User: Which surface of the target, a GNAT family acetyltransferase from Lactobacillaceae, does this 63-residue minibinder cover?

Target: MEIKETTDITSPIFDDAFQIRMAVFVQEQHVPEDLERDHHERGAHHFVGYVDGKPVATVRVREHLEEWRIQRVATLKDNRKHGYAGQIIEAIVAQARQQDSIKKVVLDGQITAIEFYEHLGFQAVGSIFTEAGILHRHMQLTIR

Starting binder: MESPRERKRREFFAITRRNLERGKYKGNFFFEPKKLSEEEFEKAAEEAFEEFEKQGGDMRKLF

Structure prediction before any mutation:
């Protein structure tokens, strides 16, 4: 799988990332589009994984202070269970290690996904909490 | 007779259980999701309910 990245919302890479998010979150999961598309697109890094030239998975990363926050992890329905999202997240972590100012990579994981993120080196921290009635834990991977 | 807290807890558990099951329909299974036993769910939901109460216990935030 080839991984491409952009911070430019006019890039074809962003178009691919957004189409995956529309398919997964809006069309499949019925998230309202105006909630899925928020005001953070211009300030984020958008990662897309490609297989045979076709976009299959995406992750959005937002930088805040000394943290990179992973959000919007999605894999197209027909491409799931191949480890594609994990490969993108591993690439993001590797890139964060190269950034002197970044101390942690963080995310909020649904409780059904905690073991997946633990296998990628994340640790669950704090109490279980809800977001929109779905059980989550804060998860972090310490860089430095 | 069920106290207000017991009613809120029961409703919290019902909403979170439904949404956990609904999670398989949100279509973002880049991995095989862990199936929680009833005991695992109840422990997680209890911990989450305690945290929810600390944050003000606003049932509208569950939707």
């Amino acid at each position: 799988m080839e991984i491409k990245e952009t911070t430019d919302i006019t890039s074809p890479i962003f178009d691919d990332a957004f189409q995956i998010r529309m398919a997964v979150f809006v069309q499949e999961q019925h998230v309202p589009e105006d909630l899925e598309r928020d005001h953070h697109e211009r300030g984020a890094h958008h990662f897309v994984g490609y297989v045979d030239g076709k976009p299959v998975a995406t992750v959005r990363v937002r930088e805040h202070l000394e943290e990179w926050r992973i959000q919007r992890v999605a894999t197209l329905k027909d491409n799931r269970k191949h480890g594609y999202a994990g490969q993108i997240i591993e690439a993001i972590v590797a890139q964060a290690r190269q950034q002197d100012s970044i101390k942690k990579v963080v995310l909020d994981g649904q409780i059904t996904a905690i073991e997946f993120y633990e296998h990628l080196g994340f640790q669950a921290v704090g109490s279980i909490f809800t977001e929109a009635g779905i059980l989550h834990r804060h998860m972090q991977l310490t860089i430095r | 007779m069920e106290s207000p807290r017991e009613r809120k807890r029961r409703e919290f558990f019902a909403i979170t259980r439904r949404n956990l099951e609904r999670g398989k329909y949100k279509g973002n299974f880049f991995f095989e999701p862990k199936k929680l036993s009833e005991e695992e769910f109840e422990k997680a939901a209890e911990e989450a309910f305690e945290e929810f109460e600390k944050q003000g216990g606003d049932m509208r935030k569950l939707f």

Reply: The binder's two helices lie against the target's strands and loop from Ser127 to Leu135. Its long connecting loop reaches across the helix carrying target Thr112 and Phe116, toward Lys81 and Ala85. All structures and outcomes here come from computation, not from experiment.

User: Does N19V, in the binder's first helix, favour or disfavour binding?

Reply: It is predicted to disfavour binding strongly. Asn19 hydrogen-bonds to the backbone of target Gly133. Valine still rests against Gly133 and Ile134 but cannot make that bond, and binder Leu62 loses its own bond to Gly133. This stretch of backbone seems to need polar partners, and Asn19 stays.

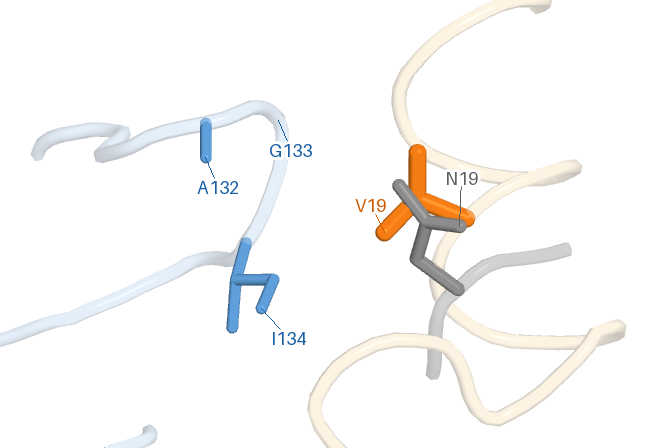
N19V beside target Gly133 and Ile134, with the old side chain gray, the new one orange and target residues blue. These views use one predicted model apiece and draw its polar contacts as dashes; the text goes by what most predictions agree on, which may be fewer bonds.

User: How does T16H, one turn earlier, affect recognition?

Reply: Predicted recognition improves. Thr16 touches only target Leu135, whereas histidine spans Thr130, Gly133, Ile134 and Leu135 and hydrogen-bonds to Thr130. Its larger, polar ring probably fills space that threonine cannot reach. T16H enters the working design.

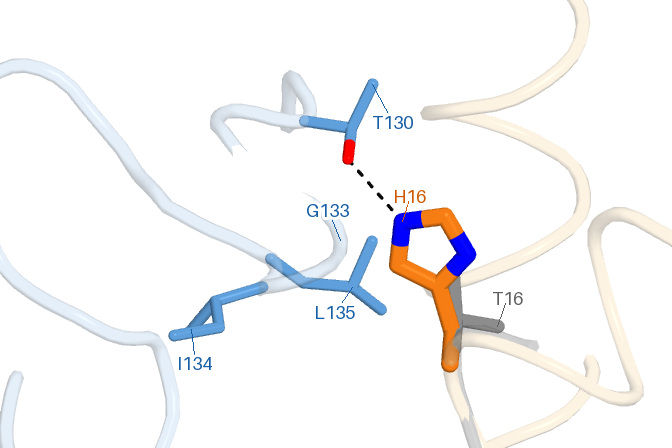
T16H with target Thr130, Gly133, Ile134 and Leu135.

User: Is the F29Y variant a stronger binder than the working design?

Reply: No, it is predicted to be equivalent. In the binder's loop, Phe29 lies against target Ala113. Tyrosine instead meets Glu28, Gln29 and Arg80, bonding to Arg80 through its backbone. The exchange brings no net gain, so this step is not kept.

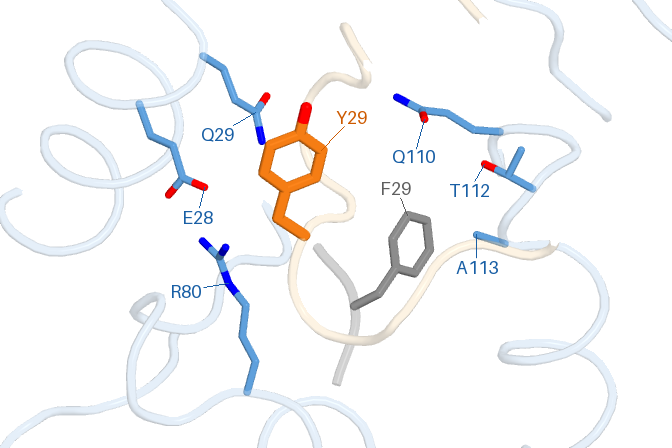
F29Y among target Glu28, Gln29, Arg80 and Ala113.

User: What does A48S, in the second helix, do for binding?

Reply: The model says it disfavours binding. Serine keeps alanine's contacts with target Ile128 and Phe129 and adds a hydrogen bond to the Thr130 backbone. Burying a hydroxyl beside greasy residues may cost more than the bond repays. Ala48 remains.

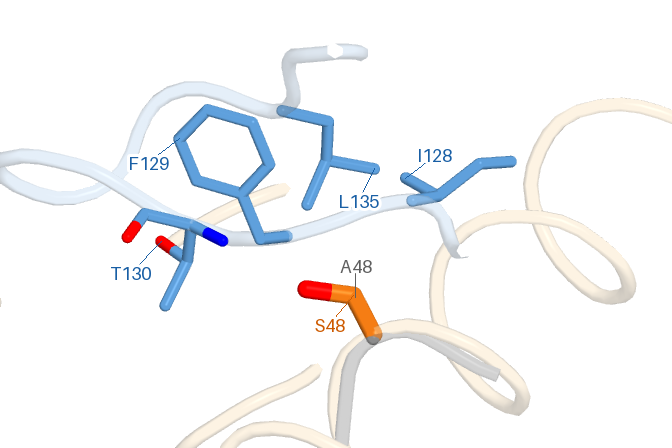
A48S against target Ile128, Phe129 and Thr130.

User: Can you help me understand the effect of Y25L on recognition?

Reply: Computed recognition looks essentially the same. The loop residue Tyr25 leans on target Gln110, Thr112 and Ile134. Leucine gives those up, while the backbone at binder positions 25 and 26 bonds to target Gln29, perhaps compensating. The working design keeps tyrosine.

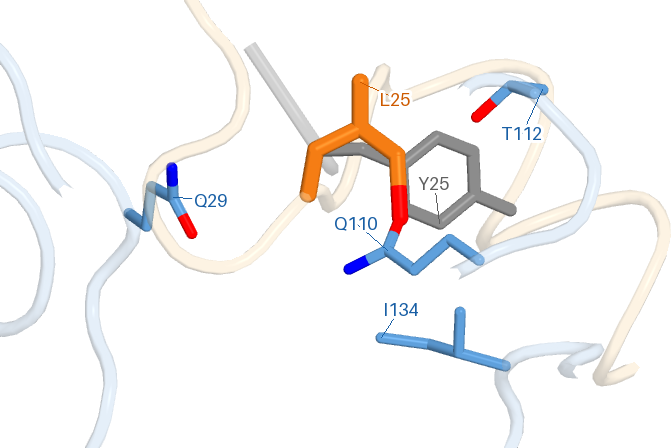
Y25L near target Gln29, Gln110, Thr112 and Ile134.

User: Does P33G make a stronger binder?

Reply: No, a weaker one is expected. Both residues only graze target Thr112, so direct contacts do not explain it. Proline restricts the backbone and may hold the binder's loop in shape, which flexible glycine would do poorly. Pro33 stays.

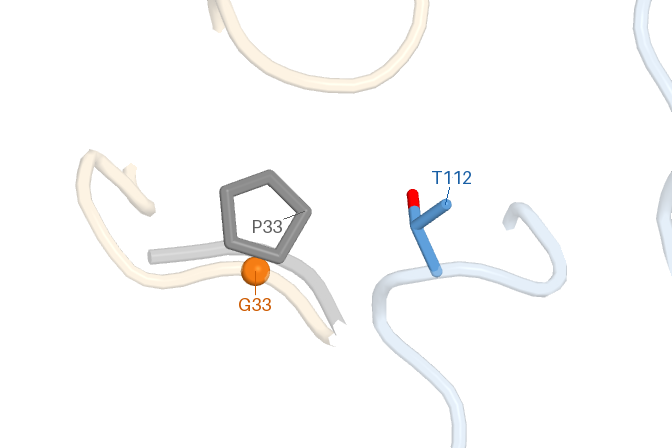
P33G beside target Thr112.

User: Does the pair N19T/F30M favour binding?

Reply: It disfavours binding heavily in the prediction. Thr19 preserves the hydrogen bond to target Gly133. In the loop, Met30 retains Phe30's backbone bond to Lys81 and its contacts with Gly83 and Phe116, trading packing on Lys81 for Ala85 and Gly86. Little here accounts for so large a drop, and neither change can be blamed alone. Both are discarded.

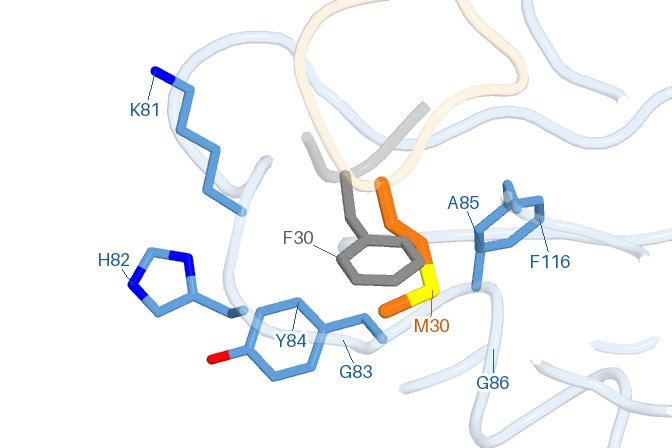
F30M with target Lys81, Gly83, Ala85, Gly86 and Phe116.

User: What happens to recognition with L62Y, near the binder's C-terminus?

Reply: Modelled recognition suffers. Leu62 sits on target Thr130 and Gly133, with a backbone-to-backbone bond to Gly133. Tyrosine adds contact with Ala132 but loses that bond, possibly because its bulk displaces the tail. Leucine is retained.

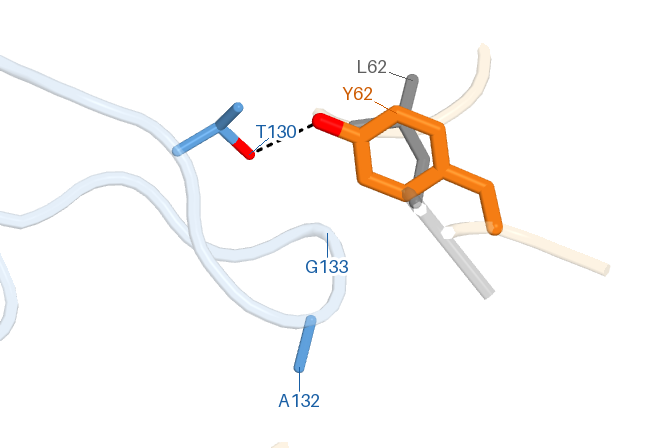
L62Y by target Thr130, Ala132 and Gly133.

User: Would L36I bind more strongly than the working design?

Reply: No, the prediction is about level. Both side chains pack against target Ile111 from the binder's loop, suggesting that this hydrophobic contact tolerates either shape. Leu36 stays.

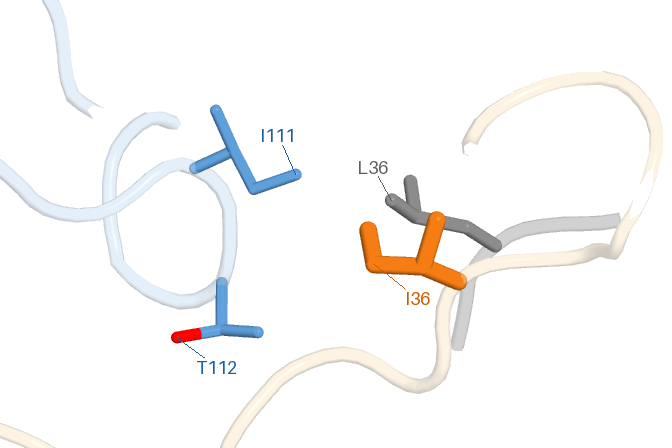
L36I next to target Ile111 and Thr112.

User: Does A45L, in the second helix, help or hinder binding?

Reply: It is predicted to do neither. Alanine hardly reaches target Leu135, and leucine makes real contact with it. However, binder Lys24 leaves Ile134 and Leu62 stops packing on Gly133, so gains and losses may cancel. The change is not adopted.

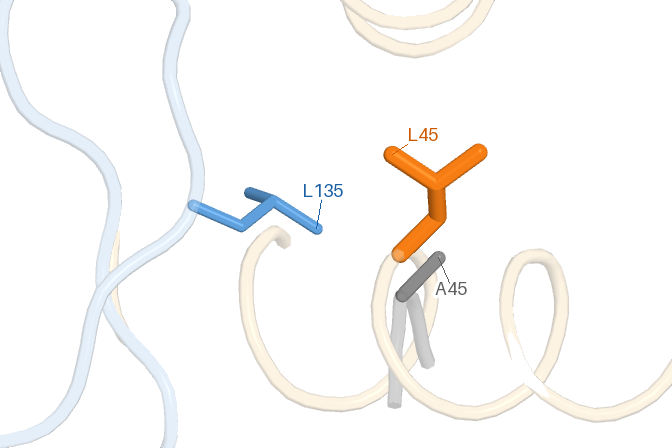
A45L facing target Leu135.

User: How is recognition affected by G27H/E51S?

Reply: It looks essentially unchanged in the model. Gly27 makes only glancing contacts from the loop, and histidine there gains a backbone bond to target Gln29. In the second helix, both Glu51 and Ser51 merely brush Ser127 to Phe129. Neither change is carried forward.

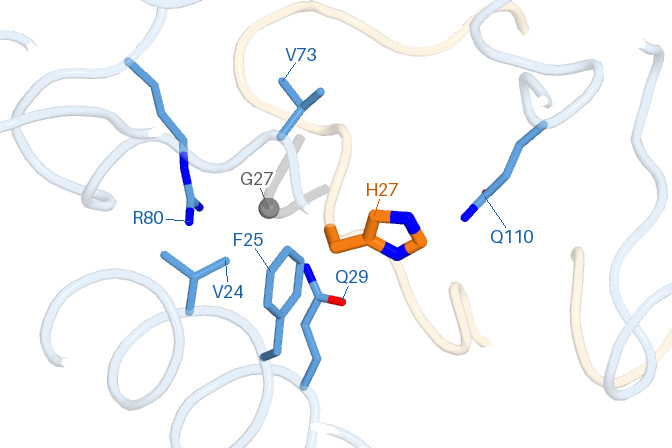
G27H near target Val24, Gln29 and Arg80.

User: Is F30W/A48F a stronger binder?

Reply: No, it is predicted to be much weaker. The model cannot place this binder reliably, so there are no new contacts to read. Phe30 normally nestles by target Lys81, Gly83 and Phe116, and Ala48 by Ile128 and Phe129. Crowding at either site is plausible but cannot be assigned, and the pair is dropped.

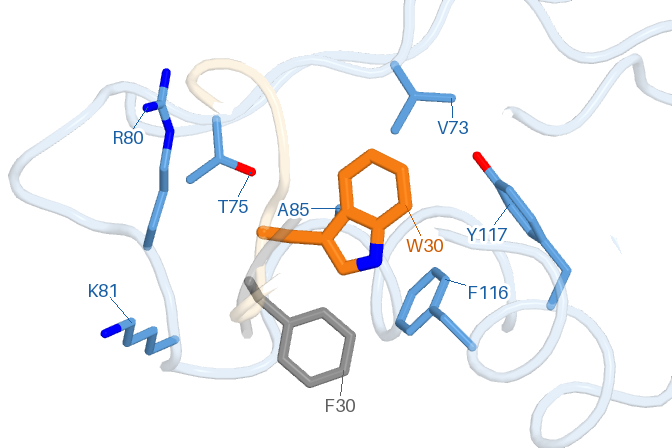
F30W with target Lys81, Ala85 and Phe116.

User: Does F52W favour binding or disfavour it?

Reply: Neither, by the prediction. From the second helix, both rings rest on target Thr130, and the larger one finds no additional partner. Phe52 remains.

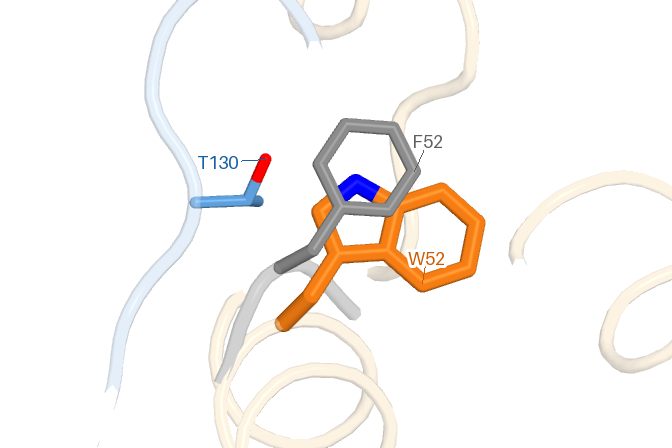
F52W against target Thr130.

User: What is the effect of I15S/Y25M on recognition?

Reply: Predicted recognition suffers badly. Ile15, in the first helix, just skims target Gly133, and serine has no stable contact. Met25 keeps Gln110 and Ile134, loses Thr112 and gains a backbone bond to Gln29. Since leucine is tolerated at 25, Ile15 may matter for the binder's own fold, but no variant isolates it. Neither change is kept.

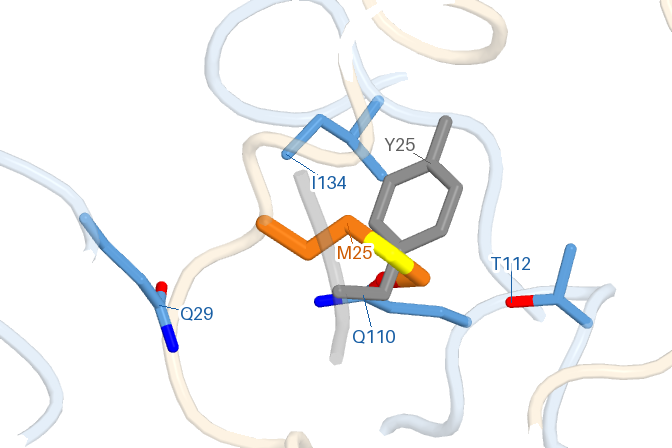
Y25M among target Gln29, Gln110, Thr112 and Ile134.

User: Is K26R/F30D stronger than the working design?

Reply: Yes, it is computed to be stronger. Lys26 has little contact, while Arg26 bonds through its backbone to target Gln29. Asp30 keeps the backbone bond to Lys81 and adds hydrogen bonds to Thr75 and the backbone of Tyr84 and Ala85. Those two residues begin a helix, where exposed NH groups suit a carboxylate as they cannot suit phenylalanine. That is a likely explanation, though the credit belongs to the pair. Both join the working design.

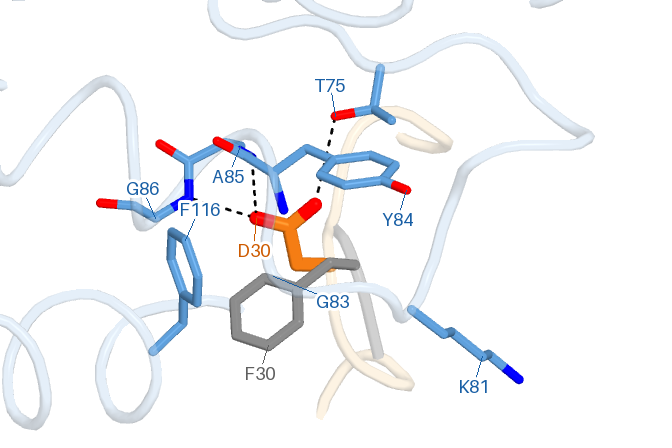
F30D with target Thr75, Lys81, Gly83, Tyr84 and Ala85.

User: On this background, does F29Y favour binding?

Reply: It does, according to the prediction. The ring moves from target Ala113 to Arg80. Binder Lys24 gains a backbone bond to Gln110 and Tyr25 reaches Ala132, although Glu32 loses its salt bridge to Lys81. The same change is neutral in the earlier step, so its benefit appears to depend on the loop containing Arg26 and Asp30. It is kept.

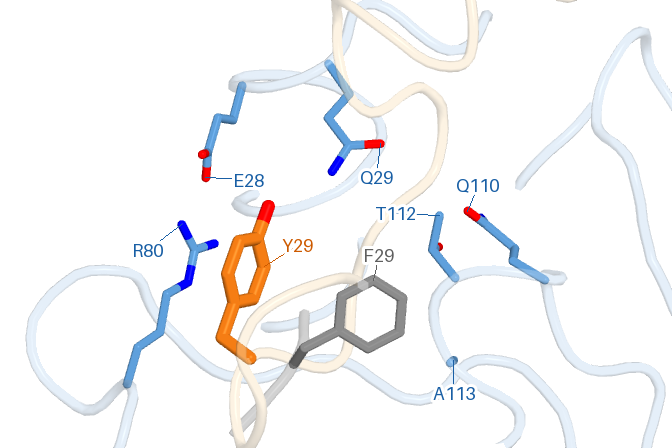
F29Y near target Arg80 and Ala113.

User: Which design is best overall?

Reply: The one carrying T16H/K26R/F29Y/F30D, which is predicted to bind far better than the start, with a confidently modelled interface.

Final binder: MESPRERKRREFFAIHRRNLERGKYRGNYDFEPKKLSEEEFEKAAEEAFEEFEKQGGDMRKLF

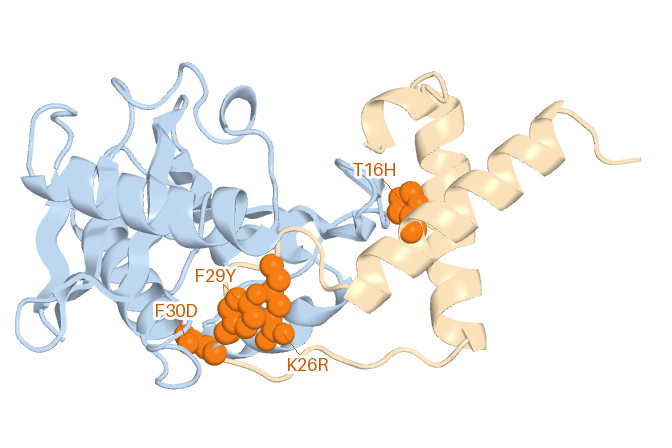
The final complex, with the target pale blue, the binder pale orange and the side chains that differ from the start as orange spheres.

User: So what does this target want from a binder?

Reply: Along target Thr130 to Leu135, the predictions favour polar side chains that bond as well as fit: histidine at binder position 16 and asparagine at 19, with Leu62 pairing its backbone with Gly133. At target Gly83 to Gly86, they favour a loop offering Asp30 to the backbone, accompanied by Arg26 and Tyr29.

Hydrophobic residues supply much of the rest: binder Phe31 on target Ala113 and Phe116, leucine or isoleucine at 36 on Ile111, Phe41 on Leu135, a small alanine at 48 on Ile128 and Phe129, and aromatic rings at 12 and 52 on Thr130.

The predictions argue against valine at 19, serine at 48, tyrosine at 62 and glycine in place of Pro33, and strongly against the pairs N19T/F30M, I15S/Y25M and F30W/A48F. Extra bulk at 45 or 52 brings no expected benefit.